Engineer: The target is the transcriptional regulator SlyA from Planctomycetia; the sequence may be only one domain of it.
Target sequence: MLDYDFDESIGYWLTITTQRYHRAFNDELVPYGITFRQSQVLGWLALEGDLSQSELAGRMMIEPPTLVRILDRMQRDGLITRRPCPEDRRRKLIHATAKSKPVWGKIIQCAKRIRARATDGLTDRQQATLKMLLGRVHENLMPGIPTAPSDR
Starting design, an 89-residue minibinder: DYDKFMEKAKDDIEEMKKLASDKKATASDYEKFLRTVKKKFPPSEILLLIPMLLKIAMESGEEVLHLFVRSARKVFGPEANDMIWYSLQ

The two are predicted to dock like this:
């Protein structure tokens, strides 16, 4: 018989809560016809301004052919444009169009609604404590941190 | 203790506000500030602080936001992508 303390698992709580959070956010995007990947494209362009396709692919941690398909769809929908970089004609710069601004505004509103739902019933102190605890767990798992917690 | 973190971070938050309001601030100014932050705080506290600094940058306009995000990526490397992207959620 398996001897395992299932009720000791912090990883269980982290994983199922993260999955629920992502699902809720993606569901909020459905009425606007925006996929999660498209929200990432618009988000990075809002955060950094124009980016090359290779820079965007790196930011999003996806393969370049996958990004090309996403950008093709977004360009057809008028959300982005592509143009050669004046300084290096082999580079294409991706630019979020004016049409994308209200779409990005809606994405931000969706994020705010999900935050409010996720923390409903939690005090400010409870939220601060949760962040501190999650930060400690995150730091313990970083590369270069000892893997023997008993030293602590 | 969150209260101890906030007291420790108080001057850094004010320095960010000062940079964000300074129209002459450059990428080098933001990088220098962020390298100071990286040295001062352990990783768990950087996770708390970066979203607060990003909020200040976002409220200060597009140019400040772009400058802050690009500088943060330089200072913290590829792991900054996740800190920055997910802090929007």
């Amino acid at each position: 018989m398996l001897d395992y303390d299932f009720d000791e698992s912090i990883g269980y709580w982290l994983t199922i809560t993260t999955q629920r959070y992502h699902r809720a956010f993606n569901d909020e995007l459905v009425p606007y016809g925006i996929t999660f990947r498209q929200s990432q494209v618009l988000g990075w362009l809002a955060l950094e301004g124009d980016l090359s396709q290779s820079e965007l692919a790196g930011r999003m941690m996806i393969e370049p052919p996958t990004l090309v398909r996403i950008l093709d769809r977004m360009q057809r929908d008028g959300l982005i444009t592509r143009r050669p970089c004046p300084e290096d004609r082999r580079r294409k710069l991706i630019h979020a169009t004016a049409k994308s601004k209200p779409v990005w505004g809606k994405i931000i509103q969706c994020a705010k609604r999900i935050r409010a739902r996720a923390t409903d019933g939690l005090t400010d102190r409870q939220q601060a404590t949760l962040k501190m605890l999650l930060g400690r767990v995150h730091e313990n798992l970083m590369p270069g941190i000892p893997t023997a917690p008993s030293d602590r | 203790d969150y209260d101890k973190f906030m007291e420790k971070a108080k001057d850094d938050i004010e320095e960010m506000k000062k940079l964000a309001s300074d129209k002459k601030a450059t990428a080098s100014d933001y990088e220098k500030f962020l390298r100071t932050v990286k040295k001062k705080f352990p990783p768990s506290e950087i996770l708390l602080l970066i979203p607060m600094l990003l909020k200040i940058a976002m409220e200060s306009g597009e140019e400040v936001l772009h400058l802050f995000v690009r500088s943060a990526r330089k200072v913290f490397g590829p792991e900054a992508n996740d800190m920055i992207w997910y802090s929007l959620q």
All structures and binding effects discussed here are computed, and none has been measured in a laboratory. The first mutation is L48A. L48 is on the binder's helix 3, against the target's K131 and M132. Predict its outcome on complex formation.

Analyst: Complex formation is predicted to be disfavoured, so the starting design remains the working design. A48 only grazes M132 and loses K131. The likely reason is size: alanine is too small to cover the same hydrophobic surface.

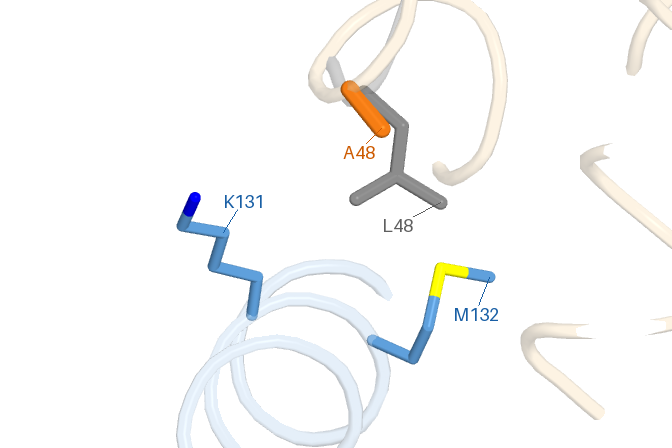
Close-up of L48A, with the old side chain in gray, the new one in orange and the target's K131 and M132 in blue. Throughout, dashed lines are the polar contacts of just the one model drawn; the description keeps to bonds found in a majority of the models.

Engineer: Next is Q89I, at the binder's C-terminal end, in a loop. Q89 makes backbone hydrogen bonds to the target's Y21 and R115. Does the mutation damage binding?

Analyst: It doesn't; binding is predicted to improve, and Q89I is carried forward into the working design. I89 keeps the backbone bond to Y21, gives up the one to R115, and now rests against F25 and A111. Presumably a hydrophobic side chain suits those neighbours better than a polar one.

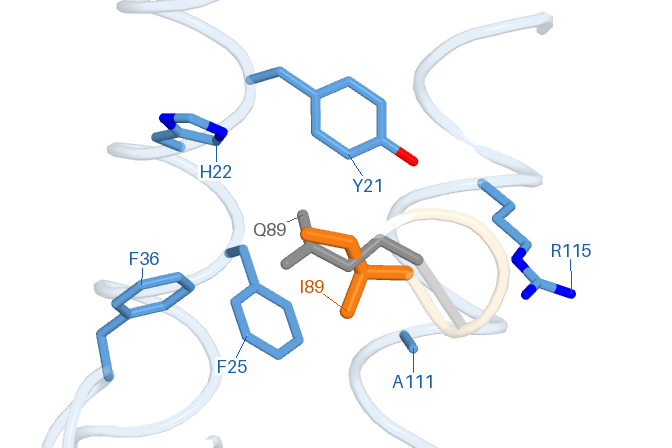
Close-up of Q89I, with the target's Y21, H22, F25, F36, A111 and R115 in blue.

Engineer: Staying there, take I89M. I89 touches F25 and A111 and has its backbone bond to Y21. Gain, loss or neutral?

Analyst: Neutral, by prediction, and the working design keeps I89. M89 touches Y21 and F25 instead, and its backbone bonds to both Y21 and R115. W85 also picks up contact with the target's G43. Methionine is hydrophobic too, which may be why the swap costs little.

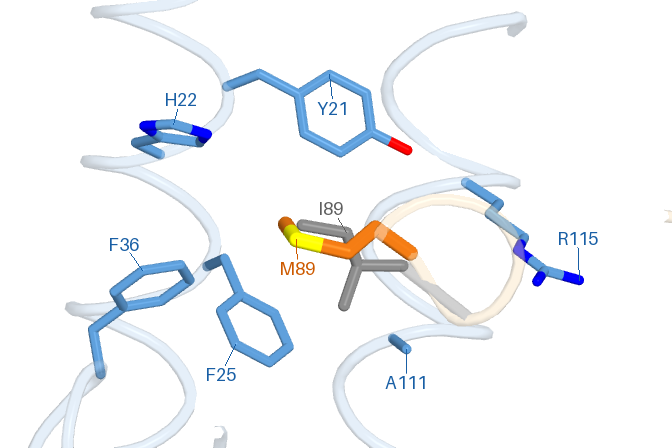
Close-up of I89M, with the target's Y21, H22, F25, F36, A111 and R115 in blue.

Engineer: Now a triple, Y2R/R70M/I89V. Y2, on helix 1, lies against A128 and M132. R70, on helix 4, touches E48, and its side chain hydrogen-bonds to E48's backbone. I89 is as before. Is this design predicted to be a weaker binder than the working design, or a stronger one?

Analyst: Much weaker, by prediction, so none of the three is kept. R2 retains only A128, and M70 has no lasting target contact. V89 touches Y21 and F25, with a backbone bond to R115 rather than Y21. H66 loses G49, while W85 gains G43. Methionine cannot replace arginine's charge or hydrogen bonding, which may contribute, but the shares can't be separated.

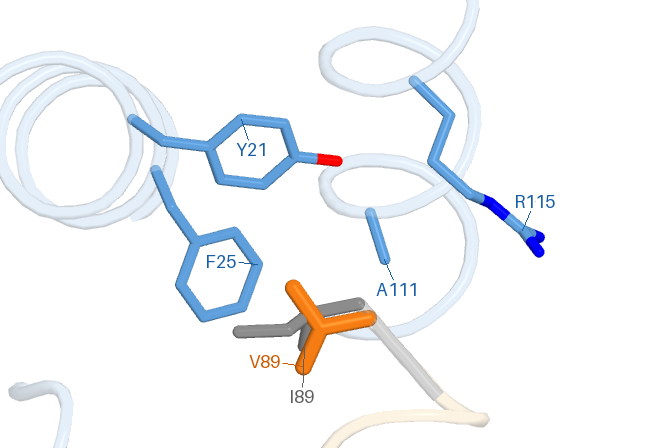
Close-up of I89V, with the target's Y21, F25, A111 and R115 in blue.

Engineer: K4L is simpler. K4 is on helix 1 and makes no lasting contact with the target. Does the mutation leave binding unchanged?

Analyst: Yes, roughly unchanged by prediction, and the working design stays as it is. L4 makes no lasting contact either, so the interface probably has little stake in this side chain.

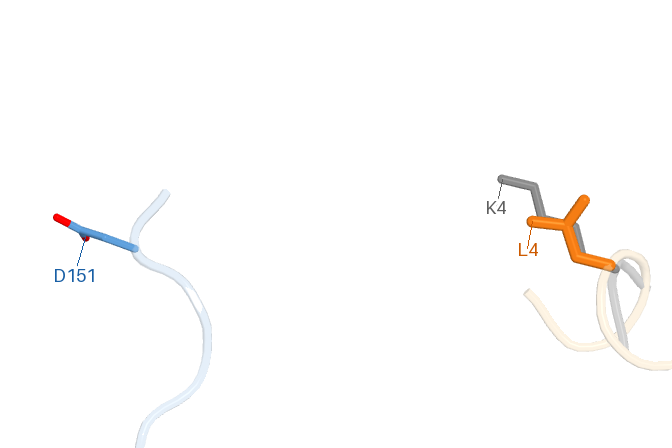
Close-up of K4L, with the target's D151 in blue.

Engineer: Another triple: Y2S/L65K/Y86F. Y2 covers A128 and M132, L65 on helix 4 touches L47, and Y86 on helix 5 touches H22. What is the predicted outcome for complex formation?

Analyst: It is predicted to be strongly disfavoured, and the working design is unchanged. S2 merely brushes A128 and M132, and F86 does the same with H22. K65 still touches L47 and adds a side-chain hydrogen bond to A46's backbone. R70 gains a salt bridge with E48, but H66 loses its bond to A46's backbone and its contact with G49, and S87 loses its backbone bond to R115. Serine's small size at position 2 is one plausible cost among several.

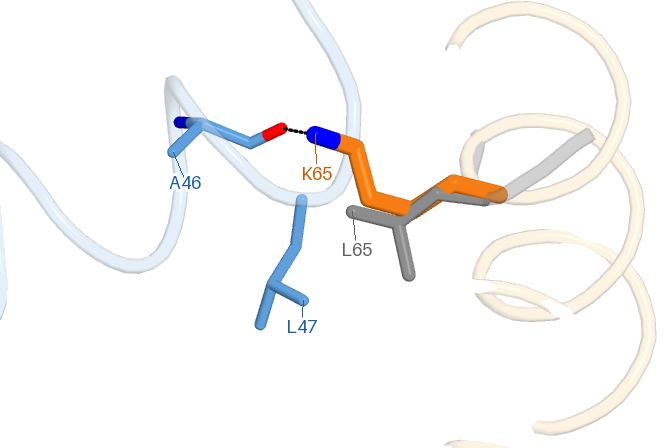
Close-up of L65K, with the target's A46 and L47 in blue.

Engineer: Consider Y2F/L65I/L88Y. Y2 and L65 have the contacts just described. L88, on helix 5, sits against L47 and W104 and makes a backbone hydrogen bond to R115. Is binding damaged?

Analyst: It is, and badly, according to the prediction; the working design stands. Yet F2 and I65 keep their neighbours, and Y88 keeps its own while adding I108. The contacts don't explain the drop. Tyrosine's extra bulk at 88 might be hard to accommodate, but nothing here isolates it.

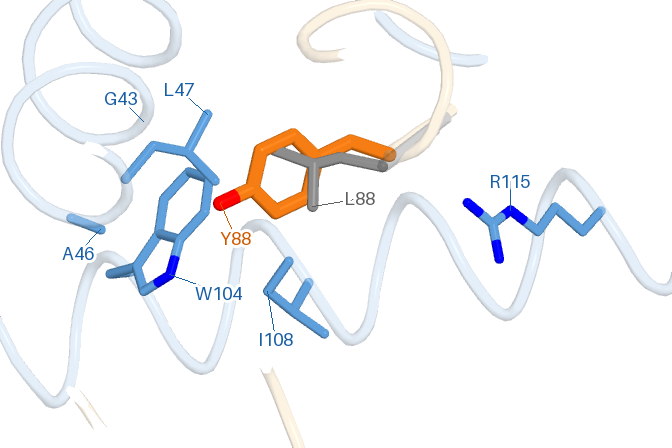
Close-up of L88Y, with the target's G43, A46, L47, W104, I108 and R115 in blue.

Engineer: Then P42T/E45K/R73F. P42, in a loop, skims E139. E45, on helix 3, has no lasting contact. R73, on helix 4, lies against R59 despite their matching positive charges. How would you label this design?

Analyst: A loss, by prediction, with no change to the working design. T42 skims E139 and D151. K45 reaches M132 and forms a salt bridge with D151. F73 touches W44, E48 and R59, and N81's side chain gains a hydrogen bond to R59's backbone. More contacts, then, but a weaker prediction. Losing the positive charge at 73, near the acidic E48, is a possible cause.

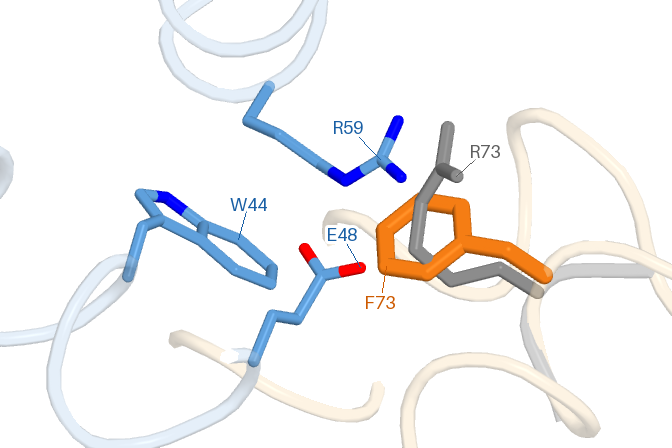
Close-up of R73F, with the target's W44, E48 and R59 in blue.

Engineer: V69T/S87N/L88V next. V69, on helix 4, touches L47 and E48. S87, on helix 5, has a backbone hydrogen bond to R115. L88 covers L47 and W104 and has its own backbone bond to R115. Is the prediction weaker or stronger than for the working design?

Analyst: Far weaker, and the working design is retained. T69 keeps its contacts and adds a side-chain bond to L47's backbone, N87 keeps its backbone bond, and R70 gains a side-chain bond to D50's backbone. V88, however, touches only W104 and loses the bond to R115. Valine is smaller than leucine, so lost hydrophobic cover at 88 is a reasonable suspect, though not an isolated one.

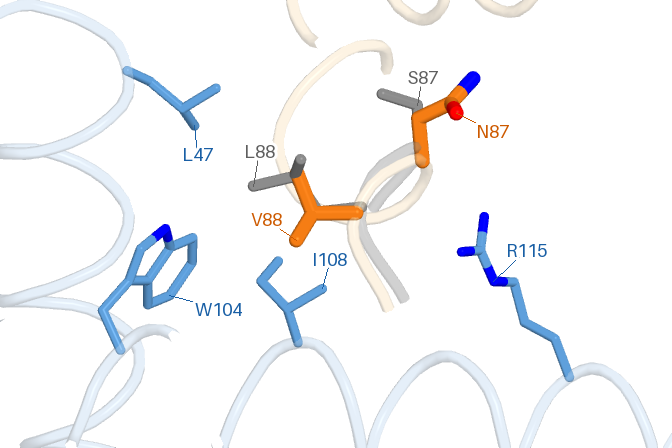
Close-up of L88V and S87N, with the target's L47, W104, I108 and R115 in blue.

Engineer: What about L65R/N81H/I89V? L65 touches L47, N81 on helix 5 touches W44 and R59, and I89 touches F25 and A111 with a backbone bond to Y21. Does binding stay unchanged?

Analyst: No, it is predicted to go down sharply, and the working design holds. R65 touches A46 and L47 and bonds through its side chain to A46's backbone. H81 adds M61 and a side-chain bond to R59's backbone. V89 has backbone bonds to Y21 and R115 but touches only Y21. Extra polar contacts evidently don't rescue this design. Valine's smaller hydrophobic side chain may matter, but the three mutations can't be untangled.

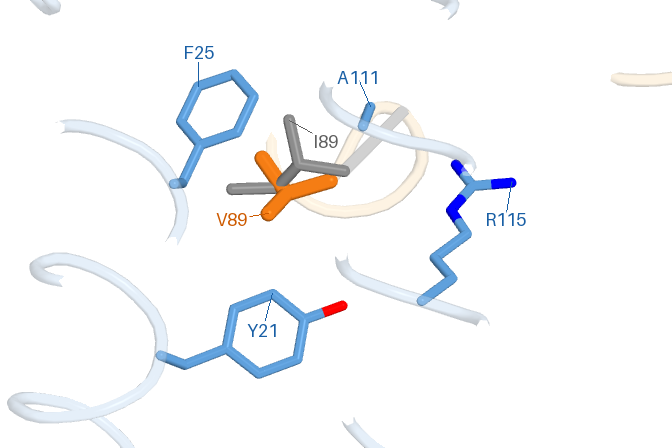
Close-up of I89V, with the target's Y21, F25, A111 and R115 in blue.

Engineer: Now L54A/N81A/I84N. L54, on helix 3, grazes L47. N81 touches W44 and R59, and I84, on helix 5, touches W44 and L47. Predict the effect on complex formation.

Analyst: Complex formation is predicted to be heavily disfavoured, so the working design carries on. A54 and N84 have no lasting contact, and A81 only grazes W44. The whole binder shifts on the target: W85 loses S39, S87 loses its backbone bond to R115, and I89 reaches W104 as L88 leaves it. Two smaller side chains and a polar one in place of isoleucine probably strip away hydrophobic cover, in unknown proportions.

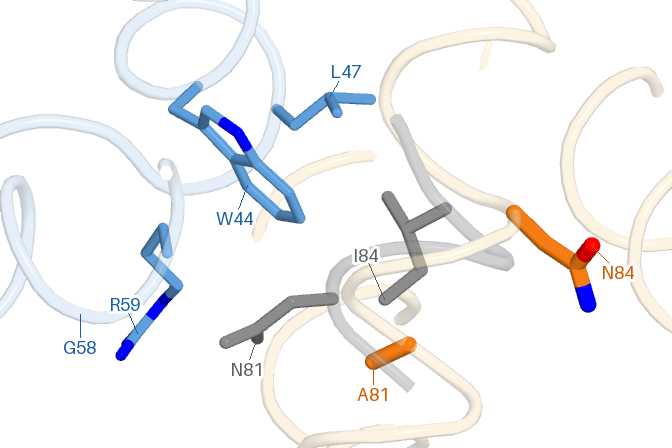
Close-up of N81A and I84N, with the target's W44, L47, G58 and R59 in blue.

Engineer: Y2W/D3N/R70Y returns to helix 1 and helix 4. Y2 covers A128 and M132, D3 has no lasting contact in the working design, and R70 holds E48 through contact and a side-chain bond to its backbone. Does this harm binding?

Analyst: It does; binding is predicted to suffer, and the working design is kept. W2 holds the same two neighbours and N3 still has none. Y70 loses E48 altogether, and H66 loses G49. The lost polar contact at 70 is the likeliest contributor, but that remains an inference from a combined change.

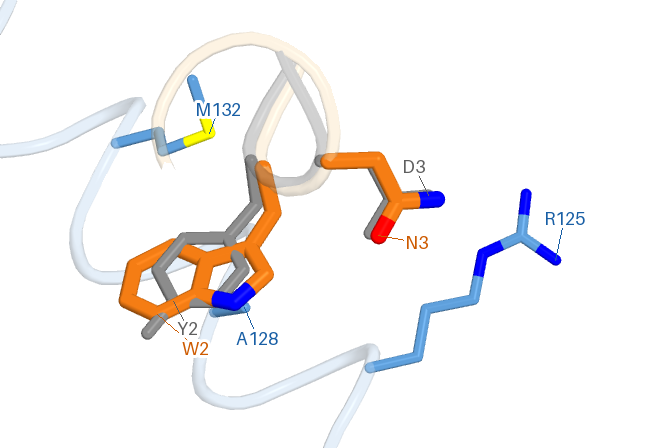
Close-up of Y2W and D3N, with the target's R125, A128 and M132 in blue.

Engineer: R73Y, on its own. R73 lies against R59. Gain, loss or neutral?

Analyst: Loss, by prediction; R73 stays in the working design. Y73 still rests against R59, so contact alone doesn't account for it. The missing positive charge might.

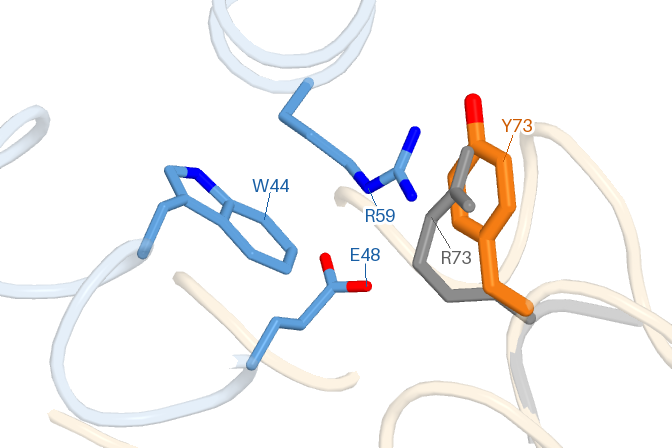
Close-up of R73Y, with the target's W44, E48 and R59 in blue.

Engineer: D1P/L65I/E79I: D1, at the start of the chain, skims M132. L65 touches L47, and E79 on helix 5 touches nothing lasting. Is the prediction stronger or weaker?

Analyst: Weaker, leaving the working design alone. All three new residues behave much like the old ones, but H66 loses G49 and I84 loses L47. Those contacts don't reveal which mutation is responsible.

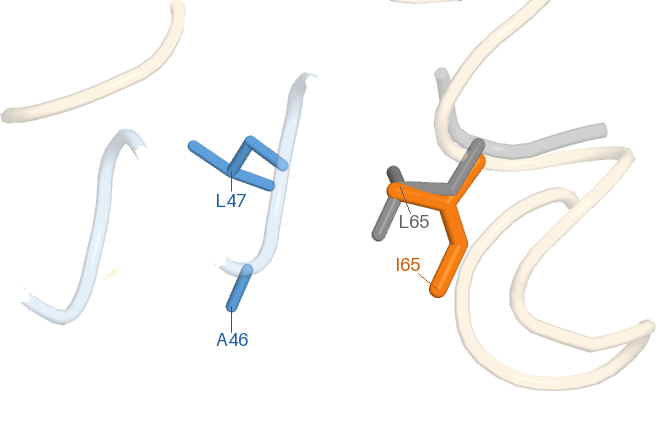
Close-up of L65I, with the target's A46 and L47 in blue.

Engineer: R73E reverses the charge where R73 meets R59. Is binding unchanged?

Analyst: No, it is predicted to go down, and R73 remains. E73 does form a salt bridge with R59, but it also sits near E48, another negative charge. That repulsion may outweigh the new attraction.

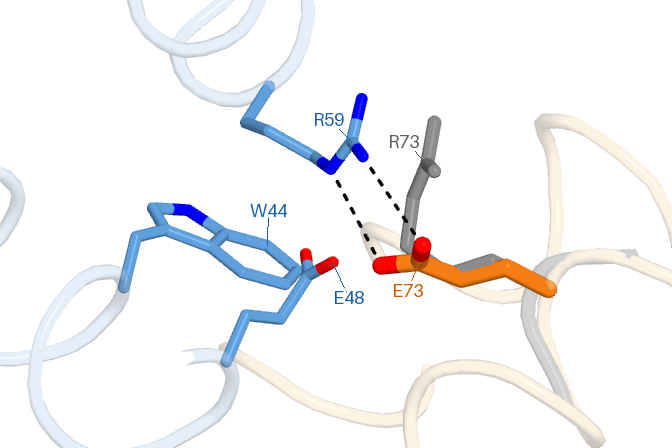
Close-up of R73E, with the target's W44, E48 and R59 in blue.

Engineer: And R73F by itself, again replacing the arginine against R59? What is predicted for the complex?

Analyst: Formation is predicted to be disfavoured, so the working design keeps R73. F73 touches W44, E48 and R59, and N81 gains its side-chain bond to R59's backbone, while I89 loses A111. As with tyrosine and glutamate, the positive charge is gone, which is the reason that best fits all three.

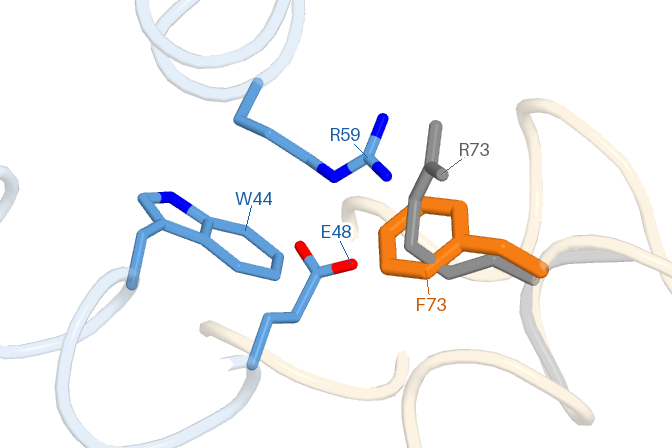
Close-up of R73F, with the target's W44, E48 and R59 in blue.

Engineer: D1S/S44G/I84L now. D1 skims M132. S44, on helix 3, touches G135 and E139, with both backbone and side-chain hydrogen bonds to E139. I84 touches W44 and L47. Does this damage binding?

Analyst: It doesn't; binding is predicted to improve, and all three mutations join Q89I in the working design. S1 still skims M132, G44 keeps only the backbone bond to E139, and L84 just grazes W44 and L47. Contacts are lost, so they don't explain the gain, and no single mutation can be credited.

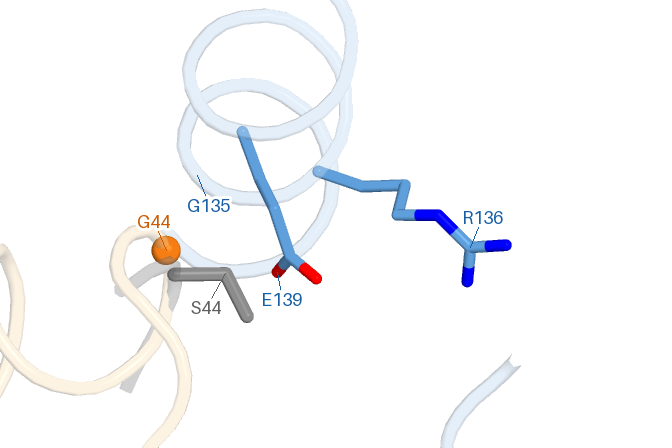
Close-up of S44G, with the target's G135, R136 and E139 in blue.

Engineer: P42T alone, then, with P42 skimming E139. What label does it get?

Analyst: Neutral, by prediction, and P42 stays. T42 forms a hydrogen bond to E139, but this apparently adds little overall.

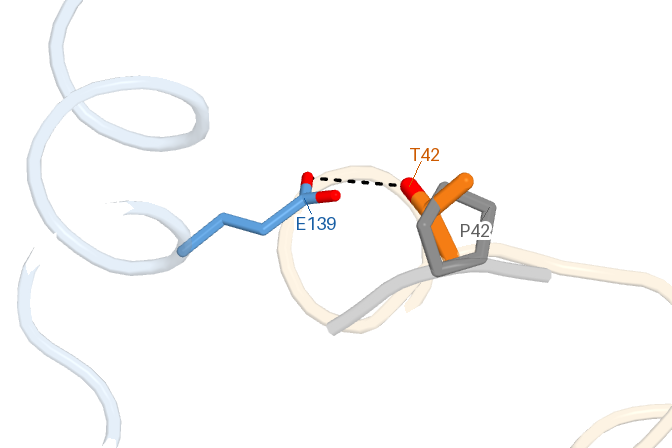
Close-up of P42T, with the target's E139 in blue.

Engineer: Which design stands as the best overall?

Analyst: The one carrying D1S, S44G, I84L and Q89I, predicted to bind far better than the starting design.
Best design: SYDKFMEKAKDDIEEMKKLASDKKATASDYEKFLRTVKKKFPPGEILLLIPMLLKIAMESGEEVLHLFVRSARKVFGPEANDMLWYSLI

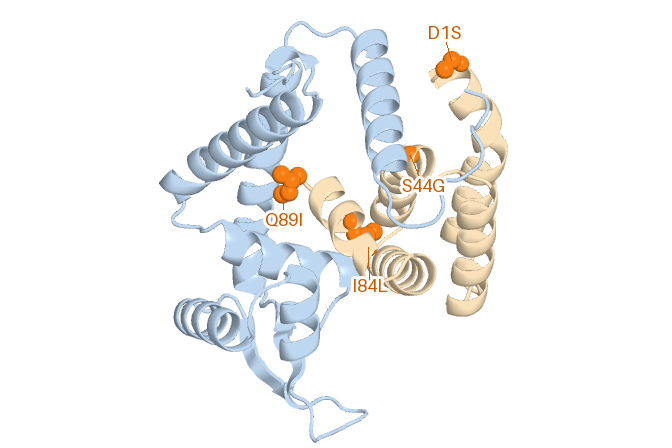
The whole final complex, with the target in pale blue, the binder in pale orange and the side chains that differ from the start as orange spheres.

Engineer: So what does this target want from a binder?

Analyst: The predictions favor a hydrophobic side chain at 89, beside F25: isoleucine beats glutamine, and methionine roughly matches it. Valine appears only in losing combinations, so its own effect is unknown. They favor leucine over alanine at 48, against M132, and arginine at 73, near R59 and E48, where phenylalanine, tyrosine and glutamate each lose alone.

Other advice is more tentative. Keeping Y2, L65, R70, N81 and L88 is the cautious choice, since every replacement tried there came in a losing group, but none was isolated. W85, against F36, S39, Q40 and W44, and H66, bonded to the backbones of A46 and G49, look central by contact, though neither was mutated. Positions 4 and 42 tolerate the single changes tried. Glycine at 44 and leucine at 84 are favored only together with serine at 1.

What to avoid is trimming hydrophobic cover at 48, removing the positive charge at 73, or judging a mutation by its contacts alone: several designs gained contacts and were still predicted to bind worse.